Researcher: The target is an OmpA family protein from a Deltaproteobacteria bacterium, possibly just one domain of it.

Target: MPIGLSAHLREGDAAPGSRATGGRGARGCRARAGQPVTAVVYFDVGSSVIGDDGQRELRWFIQRIQPYPQAVILVQGFADSTGAEAKNRTLSEDRAKAVAGFLGAQGISSSRIVTQGYGTESPAAANATVQGRSRNRRVEVTVQ

Starting 64-residue minibinder: QKYIIKRKTILKVMRLIYYFREQGNDKLAEMTLKFLQKNKDEGNEEKFEKKYEKILKKILKELQ

The predicted pose of the binder on its target:
Amino acid sequence: MPIGLSAHLREGDAAPGSRATGGRGARGCRARAGQPVTAVVYFDVGSSVIGDDGQRELRWFIQRIQPYPQAVILVQGFADSTGAEAKNRTLSEDRAKAVAGFLGAQGISSSRIVTQGYGTESPAAANATVQGRSRNRRVEVTVQ
Amino acid sequence: QKYIIKRKTILKVMRLIYYFREQGNDKLAEMTLKFLQKNKDEGNEEKFEKKYEKILKKILKELQ
Repeated sequence: MPIGLSAHLREGDAAPGSRATGGRGARGCRARAGQPVTAVVYFDVGSSVIGDDGQRELRWFIQRIQPYPQAVILVQGFADSTGAEAKNRTLSEDRAKAVAGFLGAQGISSSRIVTQGYGTESPAAANATVQGRSRNRRVEVTVQ
Repeated sequence: QKYIIKRKTILKVMRLIYYFREQGNDKLAEMTLKFLQKNKDEGNEEKFEKKYEKILKKILKELQ
């Protein structure tokens, strides 16, 4: 993943692959105390498939965390408010597991990865709008 | 049953795992990680915190 793309994707909240400049050393390698390294992967309705933009965002994240081989990675899945609660919890768990699987395929040990599905809890935006729901269909990946 | 452990609680335990790994204490790091993985989907926040207190006491015994 081009290192420069990540900063704009995180600030503009655009698809991960559209960001242009960035935190190749500032965001991932040298997080200040209390400044976690974070990536966000977005999903289509009812899907846990990681698209090309999501894969690029995750490769950037992996590059940024190289200085911290001991760190534990929290992978949190979310869904929008459409559909049954039990279905949304399962979907959010599946999204987290899909991202964890991608990280594992890229060489990140499973001993470093903790997944959690949150269903519709902690929305990033209003579920009343199409745009808000698209922002809620996500996985947040965090290293402390 | 709809128990979801808060992000801040999970991050607290993750910081402890990181601390042990930085100290080279792989045994305690693994014990703490196994605790988190086993318990993050069981019970509720209060039950999780009680179990976390118990594991912390066990950790203190290992440090002695």

How does it sit?

Modeller: Every structure and binding effect here is computed, not measured. The binder's opening loop lies against target Y118. Helix 1 runs across target Q76, L74, V72 and Q70, with binder R7 forming a salt bridge to target E140. Helix 2 rests on target S111, V114 and T115. Each candidate is compared with the template, the best design so far.

Researcher: Loop residue Y3 has no steady target contact. Does Y3P improve affinity?

Modeller: No, predicted affinity is about equal. Proline only grazes target R89, and contacts elsewhere are both gained and lost.

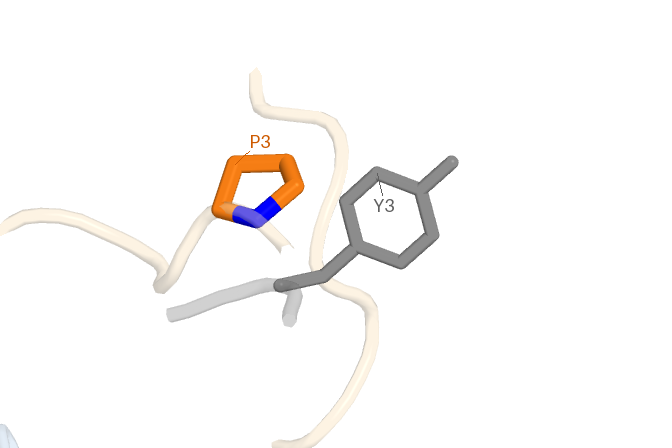
Y3P, with no target residue close enough to draw; close-ups show old side chains in gray, new ones in orange and target residues in blue. In every panel, a dashed line is a polar contact in that particular model; the description keeps to bonds found in a majority of the models.

Researcher: Q37, in helix 2, brushes target I113. Does Q37N outperform the template?

Modeller: No, they are predicted to perform alike. The shorter amide brushes target V114 instead, trading one marginal contact for another.

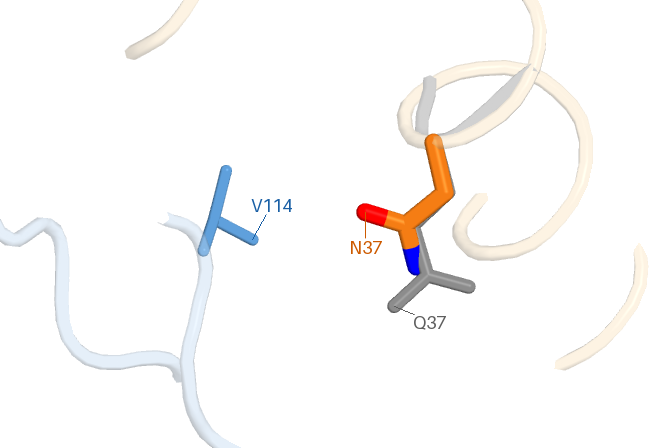
Q37N beside target V114.

Researcher: R7 hydrogen-bonds to target Q76 and pairs with E140. How would you classify the effect of R7Q?

Modeller: Predicted binding is essentially unchanged. Glutamine keeps the Q76 bond and loses the salt bridge, suggesting that the charge is dispensable here.

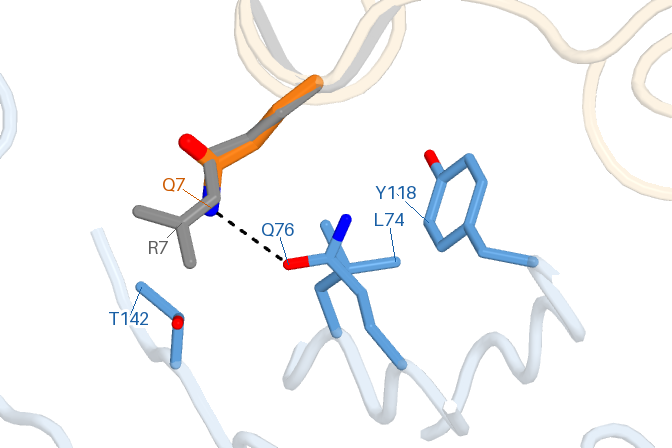
R7Q with target L74, Q76, Y118 and T142.

Researcher: M14, in helix 1, lies against target V72, I73 and L74. Does M14W retain less affinity?

Modeller: No, it is predicted to hold far more, and becomes the template. The pose shifts, and tryptophan covers target V72, L74, T142, V143 and Q144 while hydrogen-bonding to the V72 backbone. Its broad ring probably bridges neighbouring strands, and its NH offers a donor that methionine's side chain lacks.

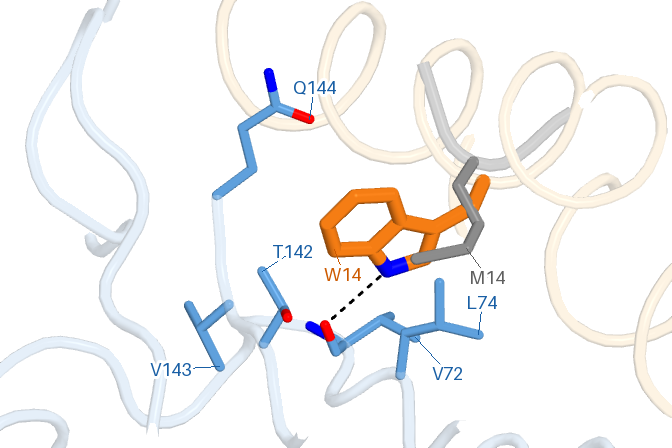
M14W among target V72, L74, T142, V143 and Q144.

Researcher: Y19, in helix 1, touches target L5. Does Y19W strengthen or weaken the complex?

Modeller: Neither, in the prediction. The larger ring also reaches G4 and H8 in the target's N-terminal stretch, without evident benefit.

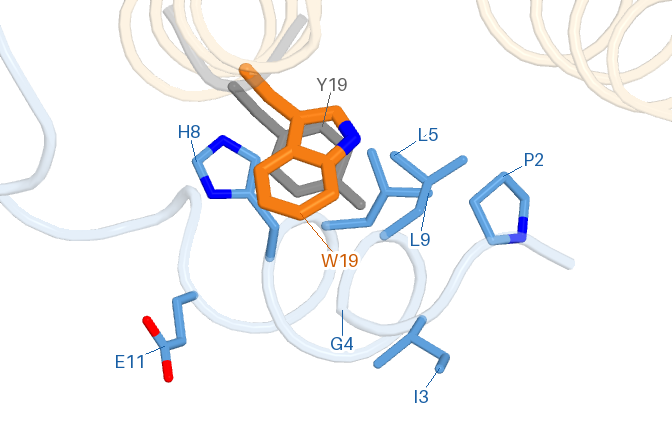
Y19W near target G4, L5 and H8.

Researcher: Does Y19F, at that same contact, give better affinity?

Modeller: No, about equal predicted affinity. Phenylalanine meets the same three target residues, so any of these rings seems to serve.

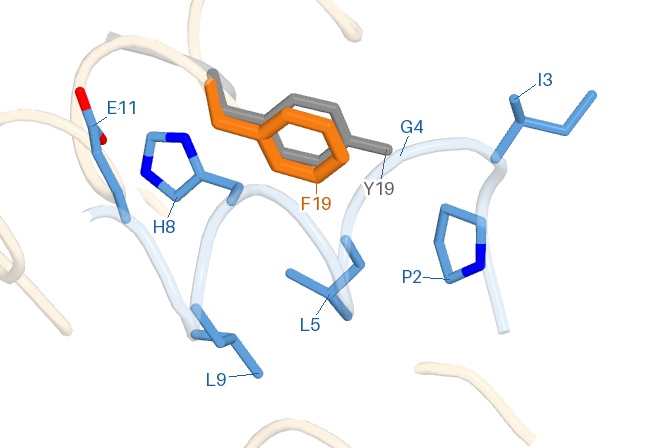
Y19F near target G4, L5 and H8.

Researcher: L36 rests on target V114, while L63, in helix 3, has no steady contact. Does L36N+L63D outperform the template?

Modeller: No, it is predicted to underperform badly, with no reliable binding pose. Polar replacements could disrupt the V114 contact or the binder's own packing; the two effects cannot be separated.

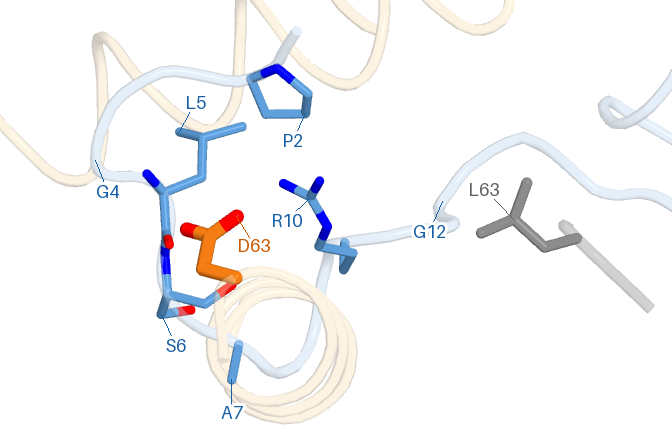
L63D, laid onto the template's pose, near target L5, S6, A7 and R10.

Researcher: E22, in helix 1, makes no lasting target contact. What is the effect of E22G?

Modeller: Predicted binding decreases. Glycine makes no contact either, but binder R21 loses its hydrogen bond to the target Q70 backbone. Glycine's flexibility may loosen this end of the helix.

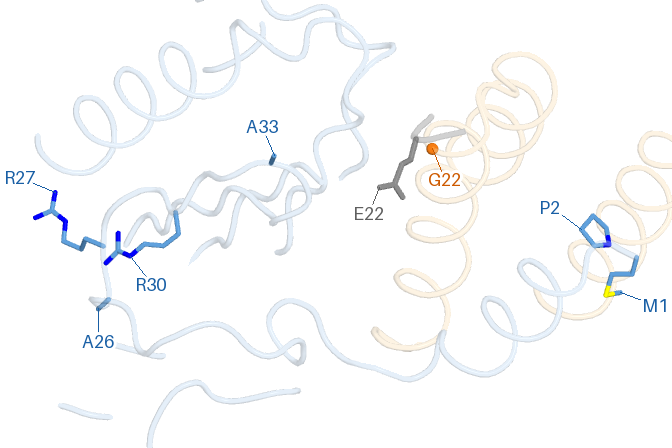
E22G with target M1, P2, A26 and R27.

Researcher: Does E22P, at the same position, retain less affinity?

Modeller: Yes, far less is predicted, and no dependable pose emerges. Proline lacks the backbone NH that helices use, so both results suggest that local helix shape matters.

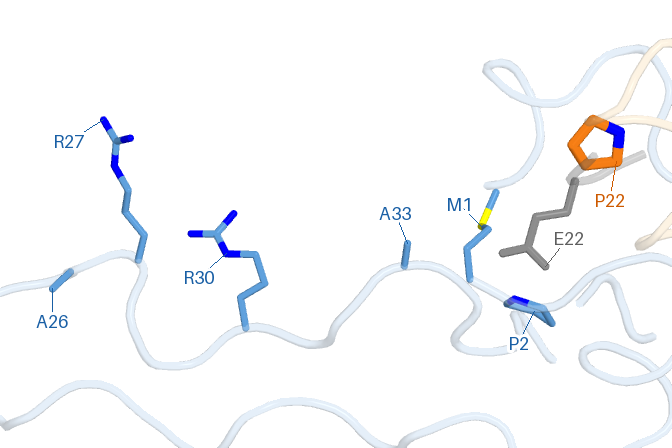
E22P with target M1, P2, A26 and R27.

Researcher: K40, in helix 2, lies on target V114 and T115 and hydrogen-bonds with T115 and Q116; L63 has no steady contact. Does K40N+L63F strengthen or weaken the complex?

Modeller: It greatly weakens the modelled complex. The pose shifts, and asparagine keeps only the T115 backbone bond, while F63 stays off the interface. Lost packing at 40 is plausible, though the pair cannot establish it.

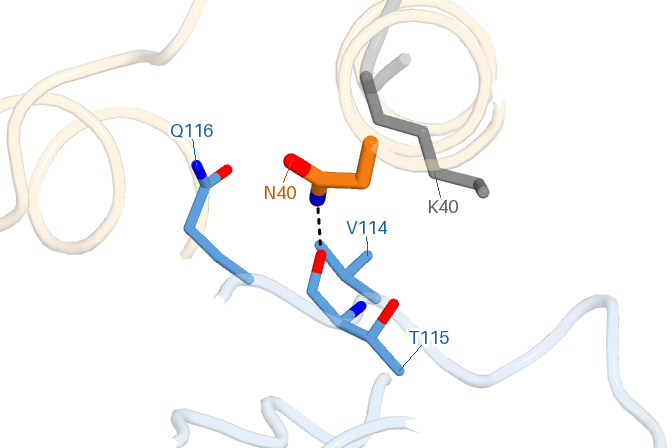
K40N beside target V114, T115 and Q116.

Researcher: Does K40Q alone, against those same target residues, give better affinity?

Modeller: No, far poorer predicted affinity, with no convincing pose. With both amides faring badly, lysine's long carbon chain, its charged tip, or both, probably matter.

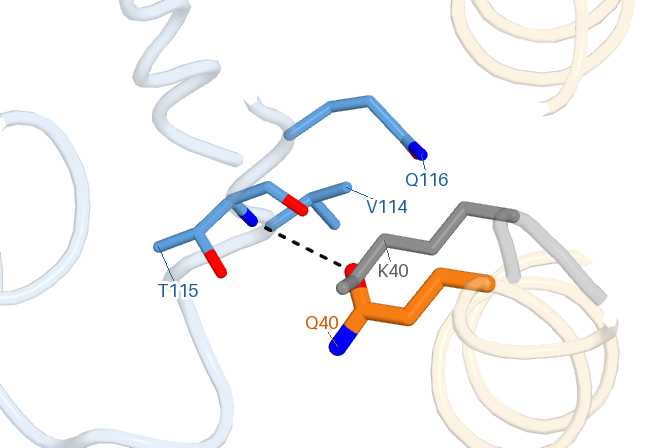
K40Q beside target V114, T115 and Q116.

Researcher: Loop residue I4 now grazes target R89, and L11, in helix 1, grazes target L74 and Q76. Does I4P+L11F outperform the template?

Modeller: Yes, it is predicted to outperform, and is the new template. Proline settles on target Y118, and phenylalanine against target A15, P16, L74 and Q76. Binder I5 regains a backbone bond to target Y118. A stiffer loop and fuller packing could both help; neither substitution is isolated.

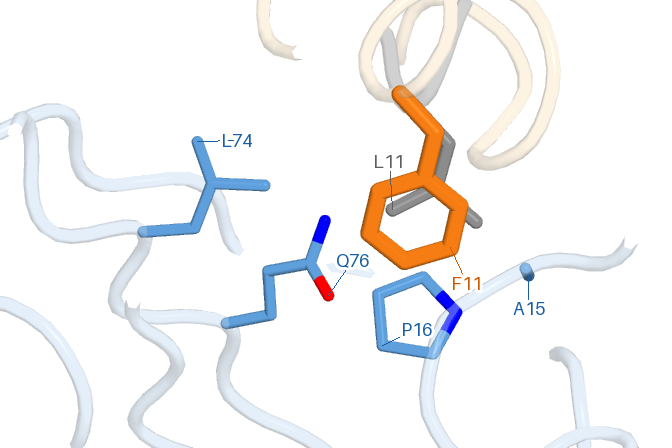
L11F among target A15, P16, L74 and Q76.

Researcher: E49, in helix 3, has no steady target contact. How would you classify E49Y?

Modeller: Decreased binding is predicted. Tyrosine reaches target L9 and R10, but the pose shifts, and binder F11 and W14 both lose target P16. The new contacts may come at the expense of better ones.

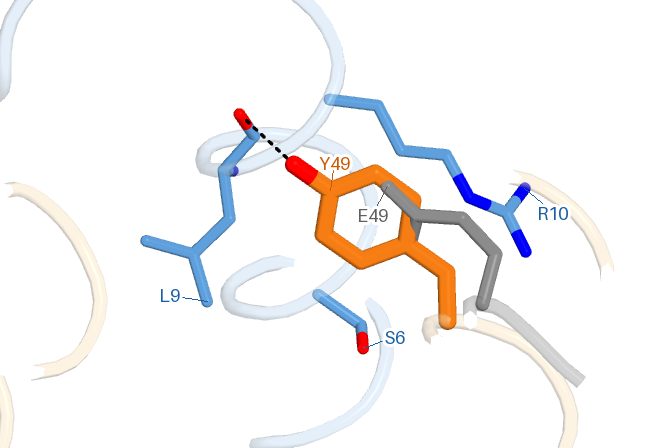
E49Y near target S6, L9 and R10.

Researcher: W14 spans target P16, V72, L74 and T142 through Q144. Does W14M retain less affinity?

Modeller: Yes, far less by prediction. Methionine reaches only target V72 and L74 and lacks the backbone hydrogen bond, supporting tryptophan's role as an anchor.

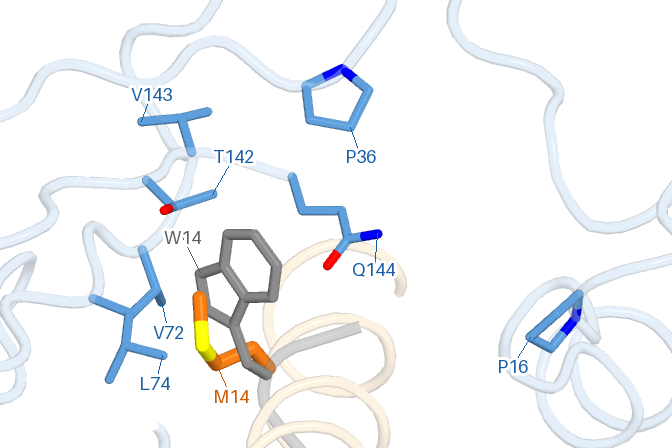
W14M with target V72, L74, T142, V143 and Q144.

Researcher: P4 sits on target Y118, and R21, in helix 1, leans on target Q70 and bonds to its backbone. Does P4L+R21K strengthen or weaken the complex?

Modeller: It is predicted to weaken it greatly. Leucine touches target R89 and Y118, and lysine keeps the Q70 bond, but binder I5 loses its backbone bond to target Y118. A looser loop might be responsible, though lysine could contribute.

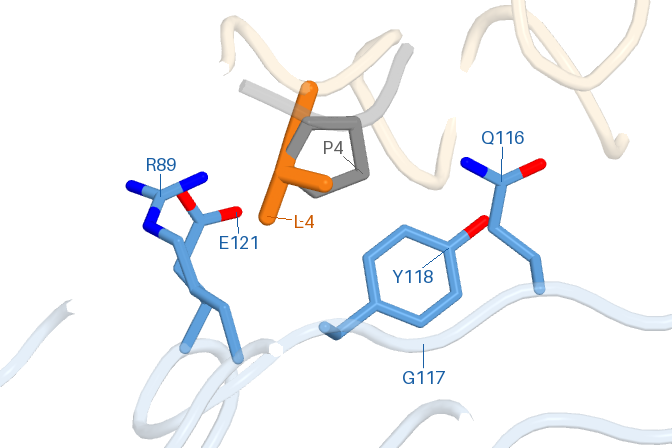
P4L near target R89, Q116, Y118 and E121.

Researcher: In helix 1, L16 touches target L9, and Y19 touches target G4, L5 and H8. Does L16I+Y19Q improve affinity?

Modeller: No, predicted affinity is poorer. Neither new residue holds a contact, the pose shifts, and binder F11 loses target A15, P16 and Q76. Either substitution might release the target's N-terminal stretch.

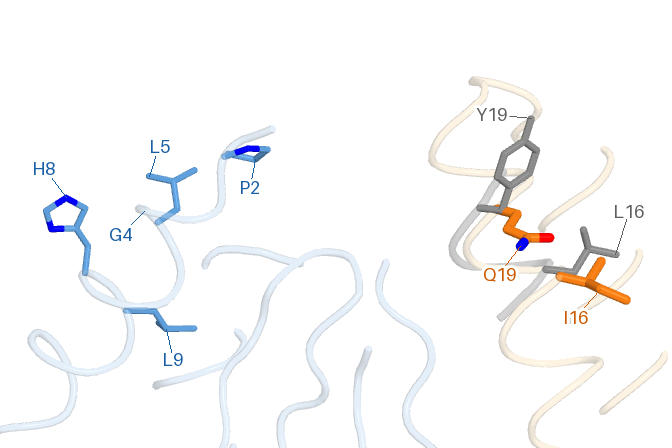
L16I+Y19Q near target G4, L5, H8 and L9.

Researcher: L36 rests on target V114. Does L36M outperform the template?

Modeller: No, it underperforms in the prediction. Methionine still touches V114, but binder Q37 loses its bond to the target I113 backbone. Branched leucine may seat helix 2 more precisely.

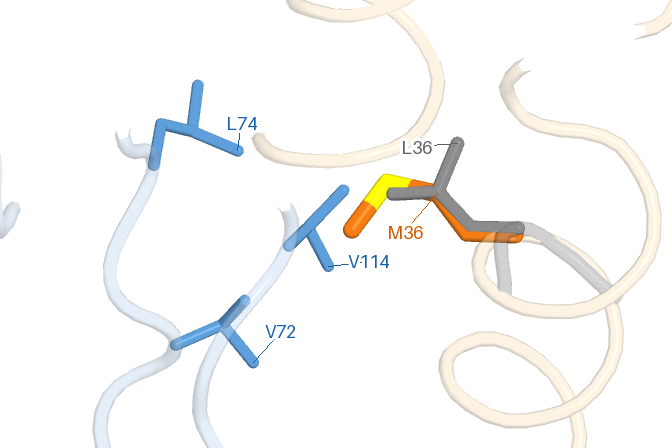
L36M with target V72, L74 and V114.

Researcher: Loop residue K2 just brushes target R89. What is the effect of K2P?

Modeller: Predicted binding decreases. Proline brushes R89 too, so the contacts offer no explanation.

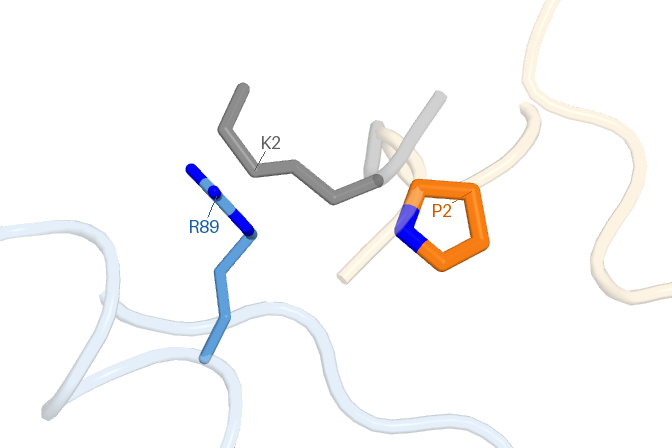
K2P beside target R89.

Researcher: R21 leans on target Q70 and bonds to its backbone. Does R21Q retain less affinity?

Modeller: No, it is predicted to hold more, and becomes the template. Glutamine keeps the hydrogen bond without the packing. A smaller, neutral donor may suit this loop, though the contacts do not show why.

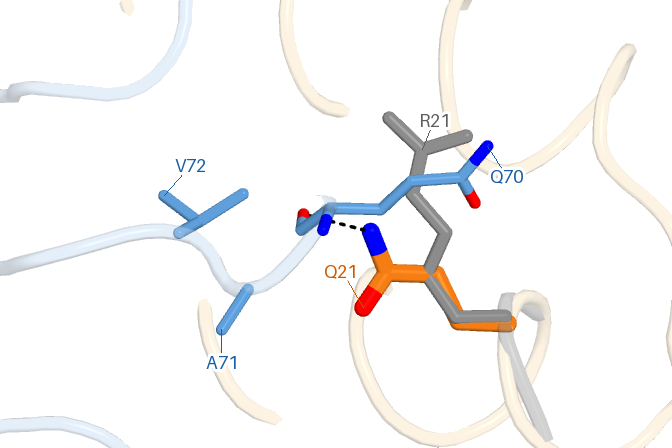
R21Q beside target Q70, A71 and V72.

Researcher: Which design is best overall?

Modeller: The one carrying I4P+L11F+M14W+R21Q. It is predicted to bind far better than the start, with a confidently modelled interface.

Final design: QKYPIKRKTIFKVWRLIYYFQEQGNDKLAEMTLKFLQKNKDEGNEEKFEKKYEKILKKILKELQ

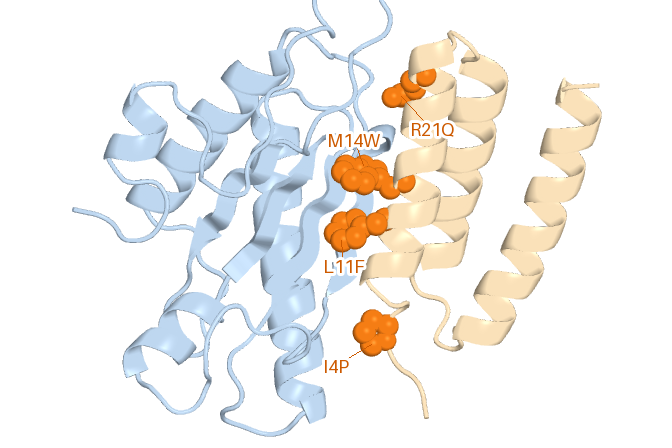
The final complex, with the target pale blue, the binder pale orange and side chains differing from the start as orange spheres.

Researcher: What does this target want from a binder?

Modeller: The predictions favor coverage of its exposed strands, with hydrogen bonds to its backbone. Above all, they favor tryptophan at binder position 14, across target V72, L74 and T142 through Q144. Proline at 4 on target Y118 and phenylalanine at 11 on target L74 help as a pair. Helix 2 does best with leucine at 36 and lysine at 40 against target V114 and T115, and position 21 with glutamine bonding to target Q70. Position 7 accepts arginine or glutamine at target Q76, and 19 accepts any of the aromatic rings tried.

They disfavor methionine at 14 or 36, amides at 40, glycine or proline at 22, proline at 2, and tyrosine at 49, whose extra contacts come with a shifted pose.